# Designing a helical minibinder against a bacterial peroxiredoxin: what each substitution did

The chemical problem at this site is that it is greasy and charged at once. The target, a thioredoxin-dependent peroxiredoxin from bacteria, offers a patch of loops and a short stretch of helix where leucine, isoleucine, valine, proline and methionine side chains sit beside lysines and an arginine. A binder has to cover the oily part without stranding the charges, using side chains that fit both. Peroxiredoxins are enzymes that break down peroxides.

All structures and binding outcomes below were computed, not measured at the bench.

Target sequence: MNSETIRGIIIGKPAPAFTLQDNSGNFFNFLESIKVSPAILVFYLGDFTPVCTKQLCDYRDHIEQFHNLGMQLFGISKNDRASHKKFAEEHRFPFPLLTDPNNKVAKQYGCSSLFMLGNISRAVFIVNTKGIILYRYIEPTIITRRTSNDLVKVVHQLRENKLI

Starting binder, a minibinder of 85 residues: PDYLKILRNMAKNVTDAEAGFKELRRLLEQMREKYGESEKFLKFVDFFEENYDRYASGEGALDAIQDILYIAIDVIEKIEAEMNQ

This is the structural model for those sequences.
Amino acid sequence: MNSETIRGIIIGKPAPAFTLQDNSGNFFNFLESIKVSPAILVFYLGDFTPVCTKQLCDYRDHIEQFHNLGMQLFGISKNDRASHKKFAEEHRFPFPLLTDPNNKVAKQYGCSSLFMLGNISRAVFIVNTKGIILYRYIEPTIITRRTSNDLVKVVHQLRENKLI
Amino acid sequence: PDYLKILRNMAKNVTDAEAGFKELRRLLEQMREKYGESEKFLKFVDFFEENYDRYASGEGALDAIQDILYIAIDVIEKIEAEMNQ
């Protein structure tokens, strides 16, 4: 039973609340932040790993498409603030990177693998302004990632179905 | 042997996926002497062998071995922490 890999849209489930520190040192309260606009949450394995870097750079290169669709984006991994700061500066990421110690939030979102001592599969969630998960995709392989085009298509589907 | 140092060096230097998978497989066999009683280690070996079978060749194989090495380092760090309390 693997609901996270079938259609990628999960309607009606509340997103777990959290507060995490971003790469600038500010505390980020997720539920307060999404009141402004829906959010794309990107759980990734680790800073500077190759698939994650390709994924986040793709989102950087297409960030205006997400903003034009009214979406904000956040990267989340276990790496500390210093690592996130260096990673974001080196790649000029225009979105915050949040520190999730020991992948605690990732576990709450169901994308942590017990097999790997809490290391995560790459996952993307879309959450509306009411805190409801509208999309969930957890990568079934260590070599795959959602592209910006994949996510733009999902956002368009959600808008067509009047879910955002 | 300082297996964490070896793993970190492999992760930094790997440029050929097939060679990287083969080298890590060889190293894991050596590492059984030190870590073979650890459930975490044995589960990592199983994970590694599944990914070897699936991804050691073809597109994405280099990315796969680099991510696998990242995970290996994390697993061994946790085992070492348990051994040192």
């Amino acid at each position: 039973m693997n609901s996270e890999t079938i259609r990628g849209i999960i309607i009606g489930k509340p997103a777990p609340a959290f507060t995490l520190q971003d790469n600038s040192g500010n505390f980020f309260n997720f539920l307060e932040s999404i009141k402004v606009s829906p959010a794309i949450l990107v759980f990734y394995l680790g800073d500077f790993t190759p698939v994650c870097t390709k994924q986040l750079c793709d989102y950087r290169d297409h960030i205006e498409q997400f903003h034009n669709l009214g979406m904000q984006l956040f990267g989340i991994s276990k790496n500390d603030r210093a690592s996130h700061k260096k990673f974001a500066e080196e790649h000029r990421f225009p979105f915050p990177l949040l520190t999730d110690p020991n992948n605690k939030v990732a576990k709450q979102y169901g994308c942590s693998s017990l097999f790997m001592l809490g290391n995560i599969s790459r996952a993307v969630f879309i959450v509306n302004t009411k805190g409801i998960i509208l999309y969930r995709y957890i990568e079934p392989t260590i070599i795959t990632r959602r592209t910006s085009n994949d996510l733009v298509k999902v956002v368009h589907q959600l808008r067509e179905n009047k879910l955002i | 042997p300082d297996y964490l140092k070896i793993l970190r060096n492999m992760a930094k230097n790997v440029t050929d996926a097939e060679a990287g998978f083969k080298e890590l497989r060889r190293l894991l066999e050596q590492m059984r002497e030190k870590y073979g009683e650890s459930e975490k280690f044995l589960k990592f070996v199983d994970f590694f062998e599944e990914n070897y079978d699936r991804y050691a060749s073809g597109e994405g194989a280099l990315d796969a071995i680099q991510d696998i090495l990242y995970i290996a380092i994390d697993v061994i760090e946790k085992i070492e922490a348990e051994m040192n309390q």

In the starting model, two binder helices did the work. From helix 3, Phe47 lay against the target's Phe115, Met116 and Ile142, while Tyr55 covered the target's Thr141, Ile142 and Ile143. From helix 4, Asp63, Asp67 and Asp74 formed salt bridges with the target's Lys54, Arg122 and Lys78 respectively. Between them, Tyr70, Ile71 and Val75 reached the target's loops around Leu45 and Leu117. Each mutant below is compared with the running best at that moment.

## 1. Phenylalanine 47 to leucine, isoleucine 71 to valine

This double mutant was predicted to diminish binding greatly, so the starting design remained the running best. Phe47, on helix 3, had touched the target's Phe115, Met116 and Ile142; Ile71, on helix 4, had touched Leu45 and Met116. The model could not place either replacement reliably, so there are no new contacts to compare. Both substitutions trim a greasy side chain, and a less well filled pocket is a plausible reason, though the two effects can't be separated.

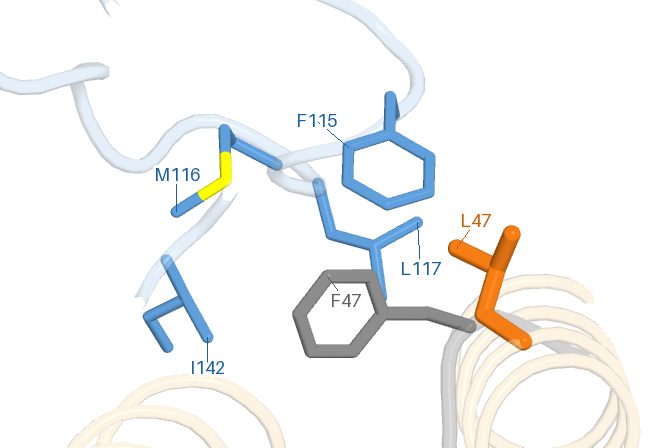
Close-up of phenylalanine 47 to leucine, with the old side chain in gray, the new one in orange and the target's Phe115, Met116, Leu117 and Ile142 in blue. These views use one predicted model apiece and draw its polar contacts as dashes; only those that persist from model to model count as bonds in the text.

## 2. Asparagine 51 to glycine, isoleucine 71 to methionine

Binding was again predicted to diminish greatly, and the running best did not change. Asn51, on helix 3, had rested on the target's Ile142, and glycine has no side chain with which to do that. At position 71, methionine is still greasy but longer and more flexible than isoleucine. Neither new residue had a dependable position in the model. The loss may come from the missing side chain, the changed shape at 71, or both.

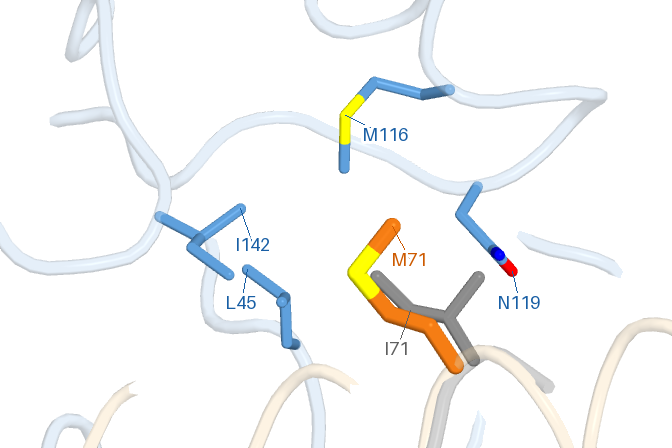
Close-up of isoleucine 71 to methionine, with the target's Leu45, Met116, Asn119 and Ile142.

## 3. Aspartate 67 to isoleucine

This single substitution was predicted to boost binding, and it was carried forward as the new running best. Asp67, in the middle of helix 4, had touched the target's Leu45 and paired its negative charge with Arg122. Ile67 gave up both and settled against the target's Pro50, Val51 and Ile142. There were costs elsewhere: the binder's Asn51 lost Ile142, and Tyr70 lost Gly46 and Lys78. The likely reason for the net gain is that an oily side chain suits those three oily neighbors, enough to outweigh the lost salt bridge.

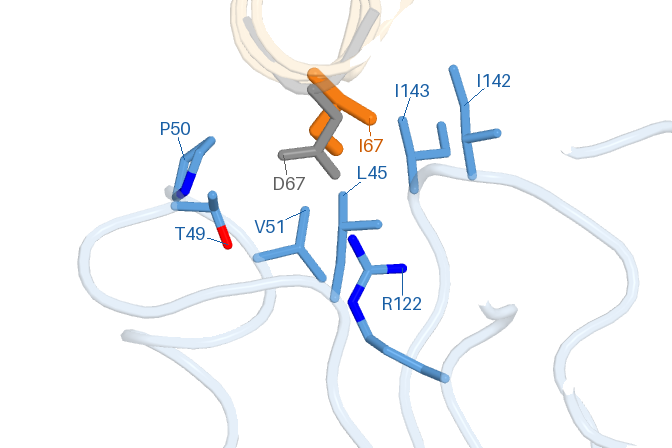
Close-up of aspartate 67 to isoleucine, with the target's Leu45, Thr49, Pro50, Val51, Arg122, Ile142 and Ile143.

## 4. Lysine 43 to glycine, isoleucine 68 to lysine

The pair was predicted to diminish binding greatly, and the running best was kept. Lys43, on helix 3, had made only marginal contact with the target's Leu117. Ile68, on helix 4, had been pressed against the target's Ile142. No reliable placement emerged for either new residue. Putting a charged lysine where isoleucine had met isoleucine is the more obvious liability, but glycine 43 came along with it, so the blame stays shared.

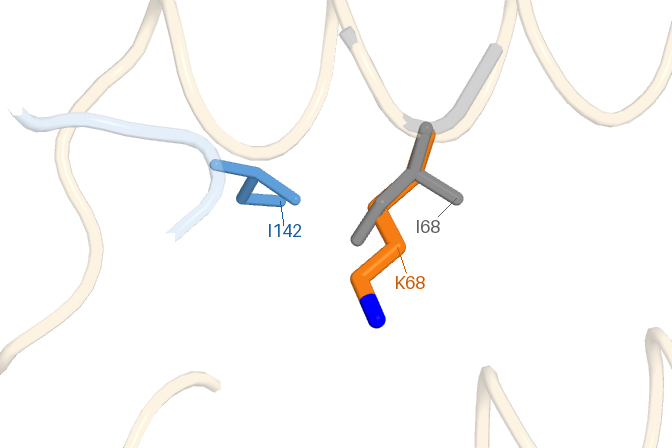
Close-up of isoleucine 68 to lysine, laid onto the earlier design's pose, with the target's Ile142.

## 5. Tyrosine 55 to methionine, aspartate 63 to tyrosine

Here too a large drop in binding was predicted, and the mutant was set aside. Tyr55, on helix 3, had covered the target's Ile142 and Ile143. Asp63, on helix 4, had touched Val51 and formed a salt bridge with Lys54. The model gave no trustworthy position for either replacement. Tyrosine at 63 carries no negative charge to answer the target's lysine, which probably hurt; the loss of the aromatic ring at 55 can't be judged separately.

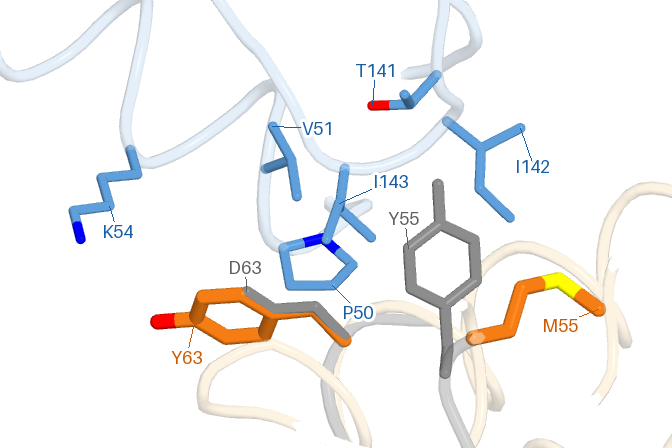
Close-up of aspartate 63 to tyrosine and tyrosine 55 to methionine, with the target's Pro50, Val51, Lys54, Thr141, Ile142 and Ile143.

## 6. Lysine 43 to arginine, glycine 60 to aspartate

Together these were predicted to boost binding, and both entered the running best. Position 43 kept its positive charge and its marginal contact with the target's Leu117. At position 60, at the helix 4 end of the interface, glycine had only grazed the target's Ile143, whereas aspartate made steady contact with it. The binder's Asn51 also regained Ile142. The extra contacts fit the gain, perhaps because aspartate has a side chain to offer and glycine has none, but no mutant tested either substitution alone.

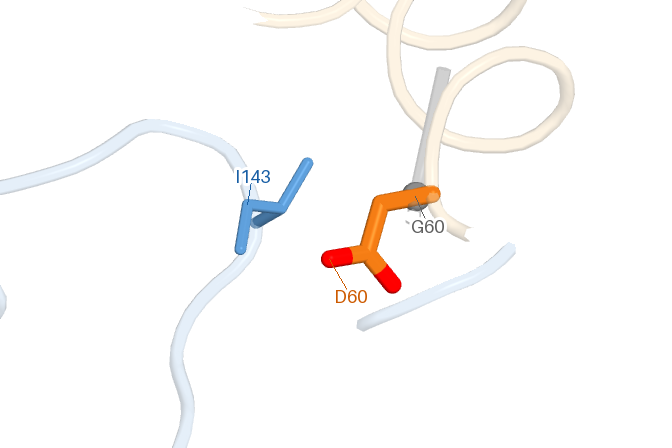
Close-up of glycine 60 to aspartate, with the target's Ile143.

## 7. Arginine 43 to isoleucine, isoleucine 71 to glutamine

This mutant was predicted to diminish binding greatly, leaving the running best in place. By this stage Ile71 made only light contact with the target's Met116, Leu117 and Asn119, and Arg43 did the same with Leu117. Neither new side chain could be placed with confidence. Glutamine is polar, and it would face a largely greasy surface at 71, a reasonable suspect. The loss of arginine's charge at 43 remains a second possibility.

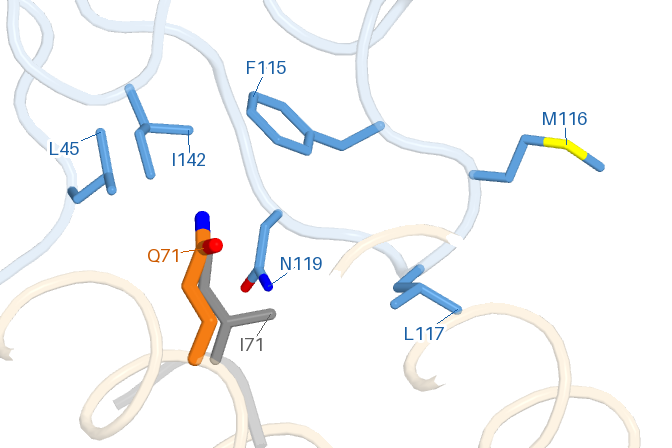
Close-up of isoleucine 71 to glutamine, with the target's Leu45, Phe115, Met116, Leu117, Asn119 and Ile142.

## 8. Phenylalanine 47 to methionine, isoleucine 67 to asparagine

A large loss of binding was predicted, and neither substitution was kept. Phe47 had been lying on the target's Leu117 and Ile142, and Ile67 on Pro50, Val51 and Ile142. The new residues had no settled position in the model. Asparagine swaps an oily side chain for a polar one among oily neighbors, which probably counted against it. Methionine also removed the ring at 47, so the two causes stay tangled.

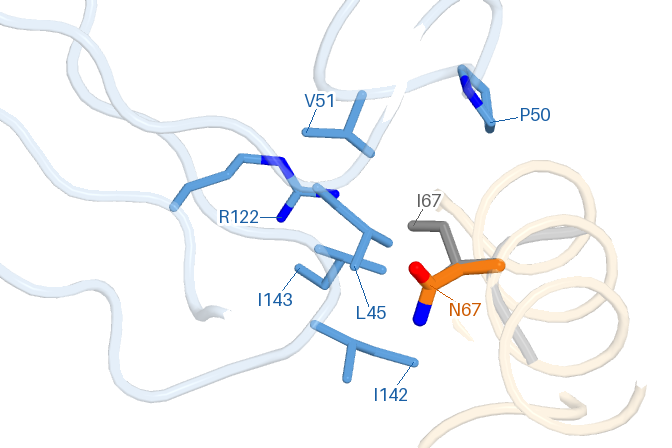
Close-up of isoleucine 67 to asparagine, laid onto the earlier design's pose, with the target's Leu45, Pro50, Val51, Arg122, Ile142 and Ile143.

## 9. Tyrosine 55 to phenylalanine, isoleucine 67 to glutamate

Binding was predicted to diminish greatly, and the running best stood. This time the contacts were readable. Phe55 kept the target's Ile142 and Ile143. Glu67 still touched Pro50 and Val51 and gained a hydrogen bond to the backbone of Val51, but it lost Ile142, as did the binder's Asn51. A charged group in a greasy spot probably cost more than one hydrogen bond repaid, although the missing tyrosine hydroxyl at 55 could have contributed.

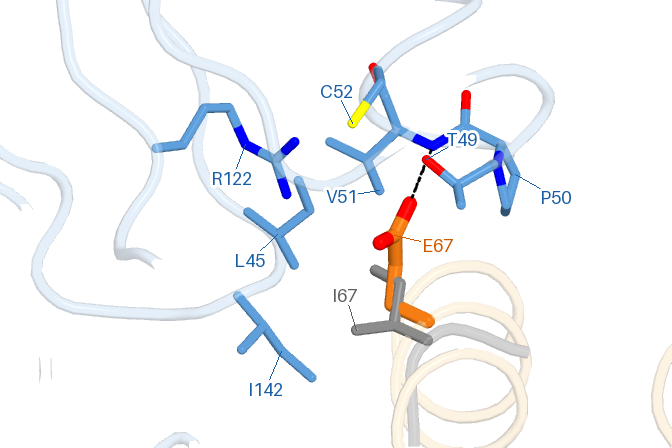
Close-up of isoleucine 67 to glutamate, with the target's Leu45, Thr49, Pro50, Val51, Cys52, Arg122 and Ile142.

## 10. Valine 75 to isoleucine

This substitution was predicted to leave binding about the same, and the running best kept its valine. Val75, late in helix 4, lay against the target's Leu117, and Ile75 did likewise. The two side chains are both greasy and branched and differ by a single carbon, so a near tie is unsurprising.

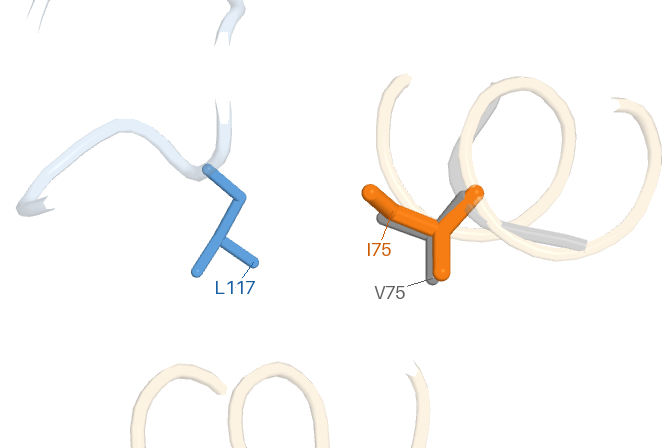
Close-up of valine 75 to isoleucine, with the target's Leu117.

## 11. Isoleucine 71 to histidine

On its own, this substitution was predicted to diminish binding, and isoleucine stayed. The contacts alone would have suggested otherwise. Ile71 had only grazed the target's Met116, Leu117 and Asn119, while His71 sat firmly on Leu45 and Asn119 and formed a hydrogen bond with Asn119. The contact list does not explain the loss. One possibility is that placing a polar ring in this mostly greasy area carries a cost that the hydrogen bond does not cover.

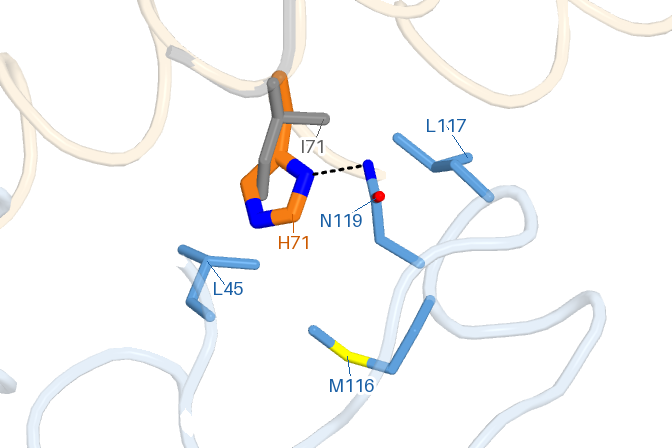
Close-up of isoleucine 71 to histidine, with the target's Leu45, Met116, Leu117 and Asn119.

## 12. Tyrosine 70 to methionine, aspartate 74 to glutamate

The pair was predicted to diminish binding greatly and was not carried forward. Met70 kept Tyr70's contacts with the target's Leu45 and Thr49. Glu74 kept the salt bridge with Lys78 but lost the hydrogen bond to Asn119, and the binder's Asn51 lost Ile142. Glutamate has the same charge as aspartate on a longer side chain, so length may matter here. Still, these modest changes hardly account for so large a drop, and the loss of the aromatic ring at 70 was not tested alone.

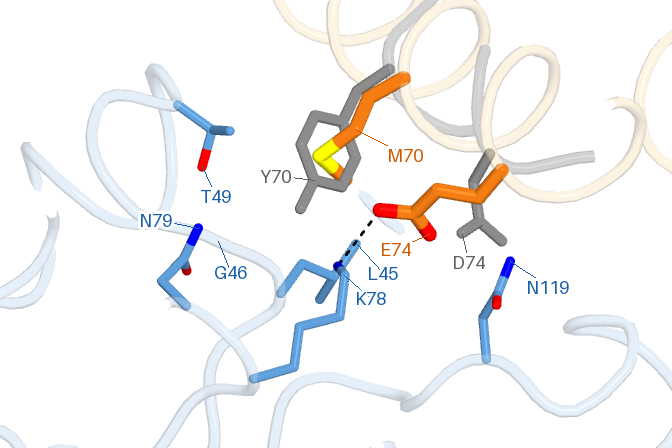
Close-up of tyrosine 70 to methionine and aspartate 74 to glutamate, with the target's Leu45, Gly46, Thr49, Lys78, Asn79 and Asn119.

## 13. Arginine 43 to valine, tyrosine 55 to phenylalanine

This combination was predicted to diminish binding, and the running best was unchanged. Val43 made firmer contact with the target's Leu117 than Arg43 had, and Phe55 held Ile142 and Ile143 while adding Thr141. Against that, the binder's Phe47 lost Leu117. Valine may simply have taken over a contact that Phe47 already supplied, but the effect of removing the tyrosine hydroxyl can't be separated from it.

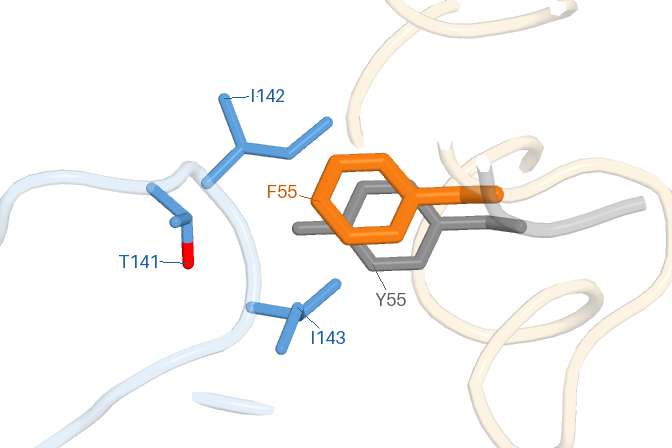
Close-up of tyrosine 55 to phenylalanine, with the target's Thr141, Ile142 and Ile143.

## 14. Alanine 11 to lysine, alanine 72 to glycine

Together these were predicted to boost binding, and both joined the running best. Position 11 lies on helix 1 and position 72 on helix 4, and neither had a steady contact with the target before or after. The interface therefore offers no explanation, and the gain can't be assigned to either substitution.

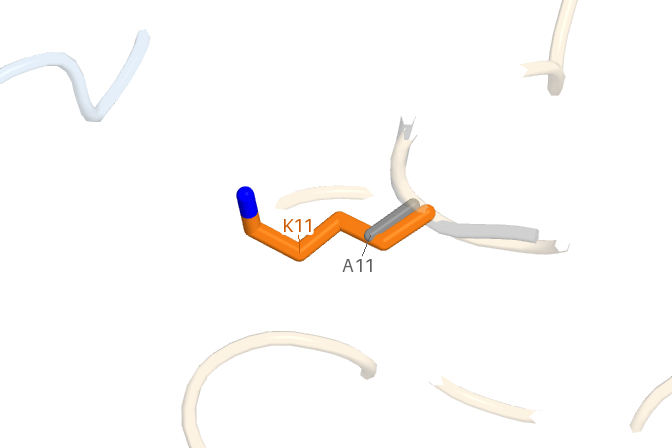
Close-up of alanine 11 to lysine, where no target residue is close enough to be drawn.

## 15. Aspartate 63 to leucine

This single substitution was predicted to diminish binding greatly, so aspartate was retained. Leu63 still touched the target's Pro50 and Val51, as Asp63 had, but the salt bridge with Lys54 was gone, and the binder's Ile67 lost Pro50. With the greasy contacts at 63 preserved, the missing negative charge opposite the lysine is the likeliest reason.

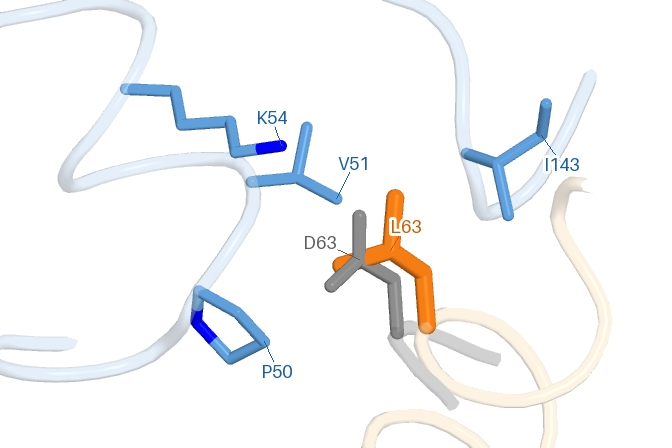
Close-up of aspartate 63 to leucine, with the target's Pro50, Val51, Lys54 and Ile143.

## The overall best

The best design was the mutant from section 14, predicted to bind far better than the start. It carries isoleucine 67, arginine 43, aspartate 60, lysine 11 and glycine 72.

Final binder: PDYLKILRNMKKNVTDAEAGFKELRRLLEQMREKYGESEKFLRFVDFFEENYDRYASGEDALDAIQIILYIGIDVIEKIEAEMNQ

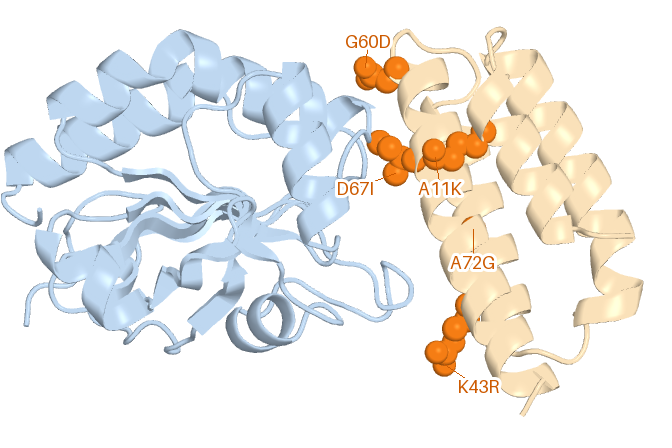
The whole final complex, with the target in pale blue, the binder in pale orange and the side chains that differ from the start as orange spheres.

## What this target wants from a binder

The predictions favor a greasy ridge with acids placed beside it. The clearest lesson is at 67, facing the target's Pro50, Val51 and Ile142: isoleucine beat aspartate in a clean comparison, and the mutants with asparagine or glutamate there fell well short, though each had a second substitution.

Position 63 calls for aspartate opposite the target's Lys54; leucine alone was costly. Aspartate 74, facing Lys78 and Asn119, also looks worth keeping, but glutamate was tried only alongside a change at 70.

Keep isoleucine at 71. Histidine alone was worse, and valine, methionine and glutamine all appeared in losing pairs. At 75, against Leu117, valine and isoleucine serve equally well. Aromatic residues at 47, 55 and 70, and isoleucine at 68, are sensible to keep, but their replacements were never isolated.

Avoid putting polar or charged groups against the target's Ile142, and avoid trading away an acid that answers a lysine. Finally, don't judge by contacts alone: histidine 71 gained some and was predicted to bind worse, while the changes at 11 and 72 touched nothing and came with a predicted gain.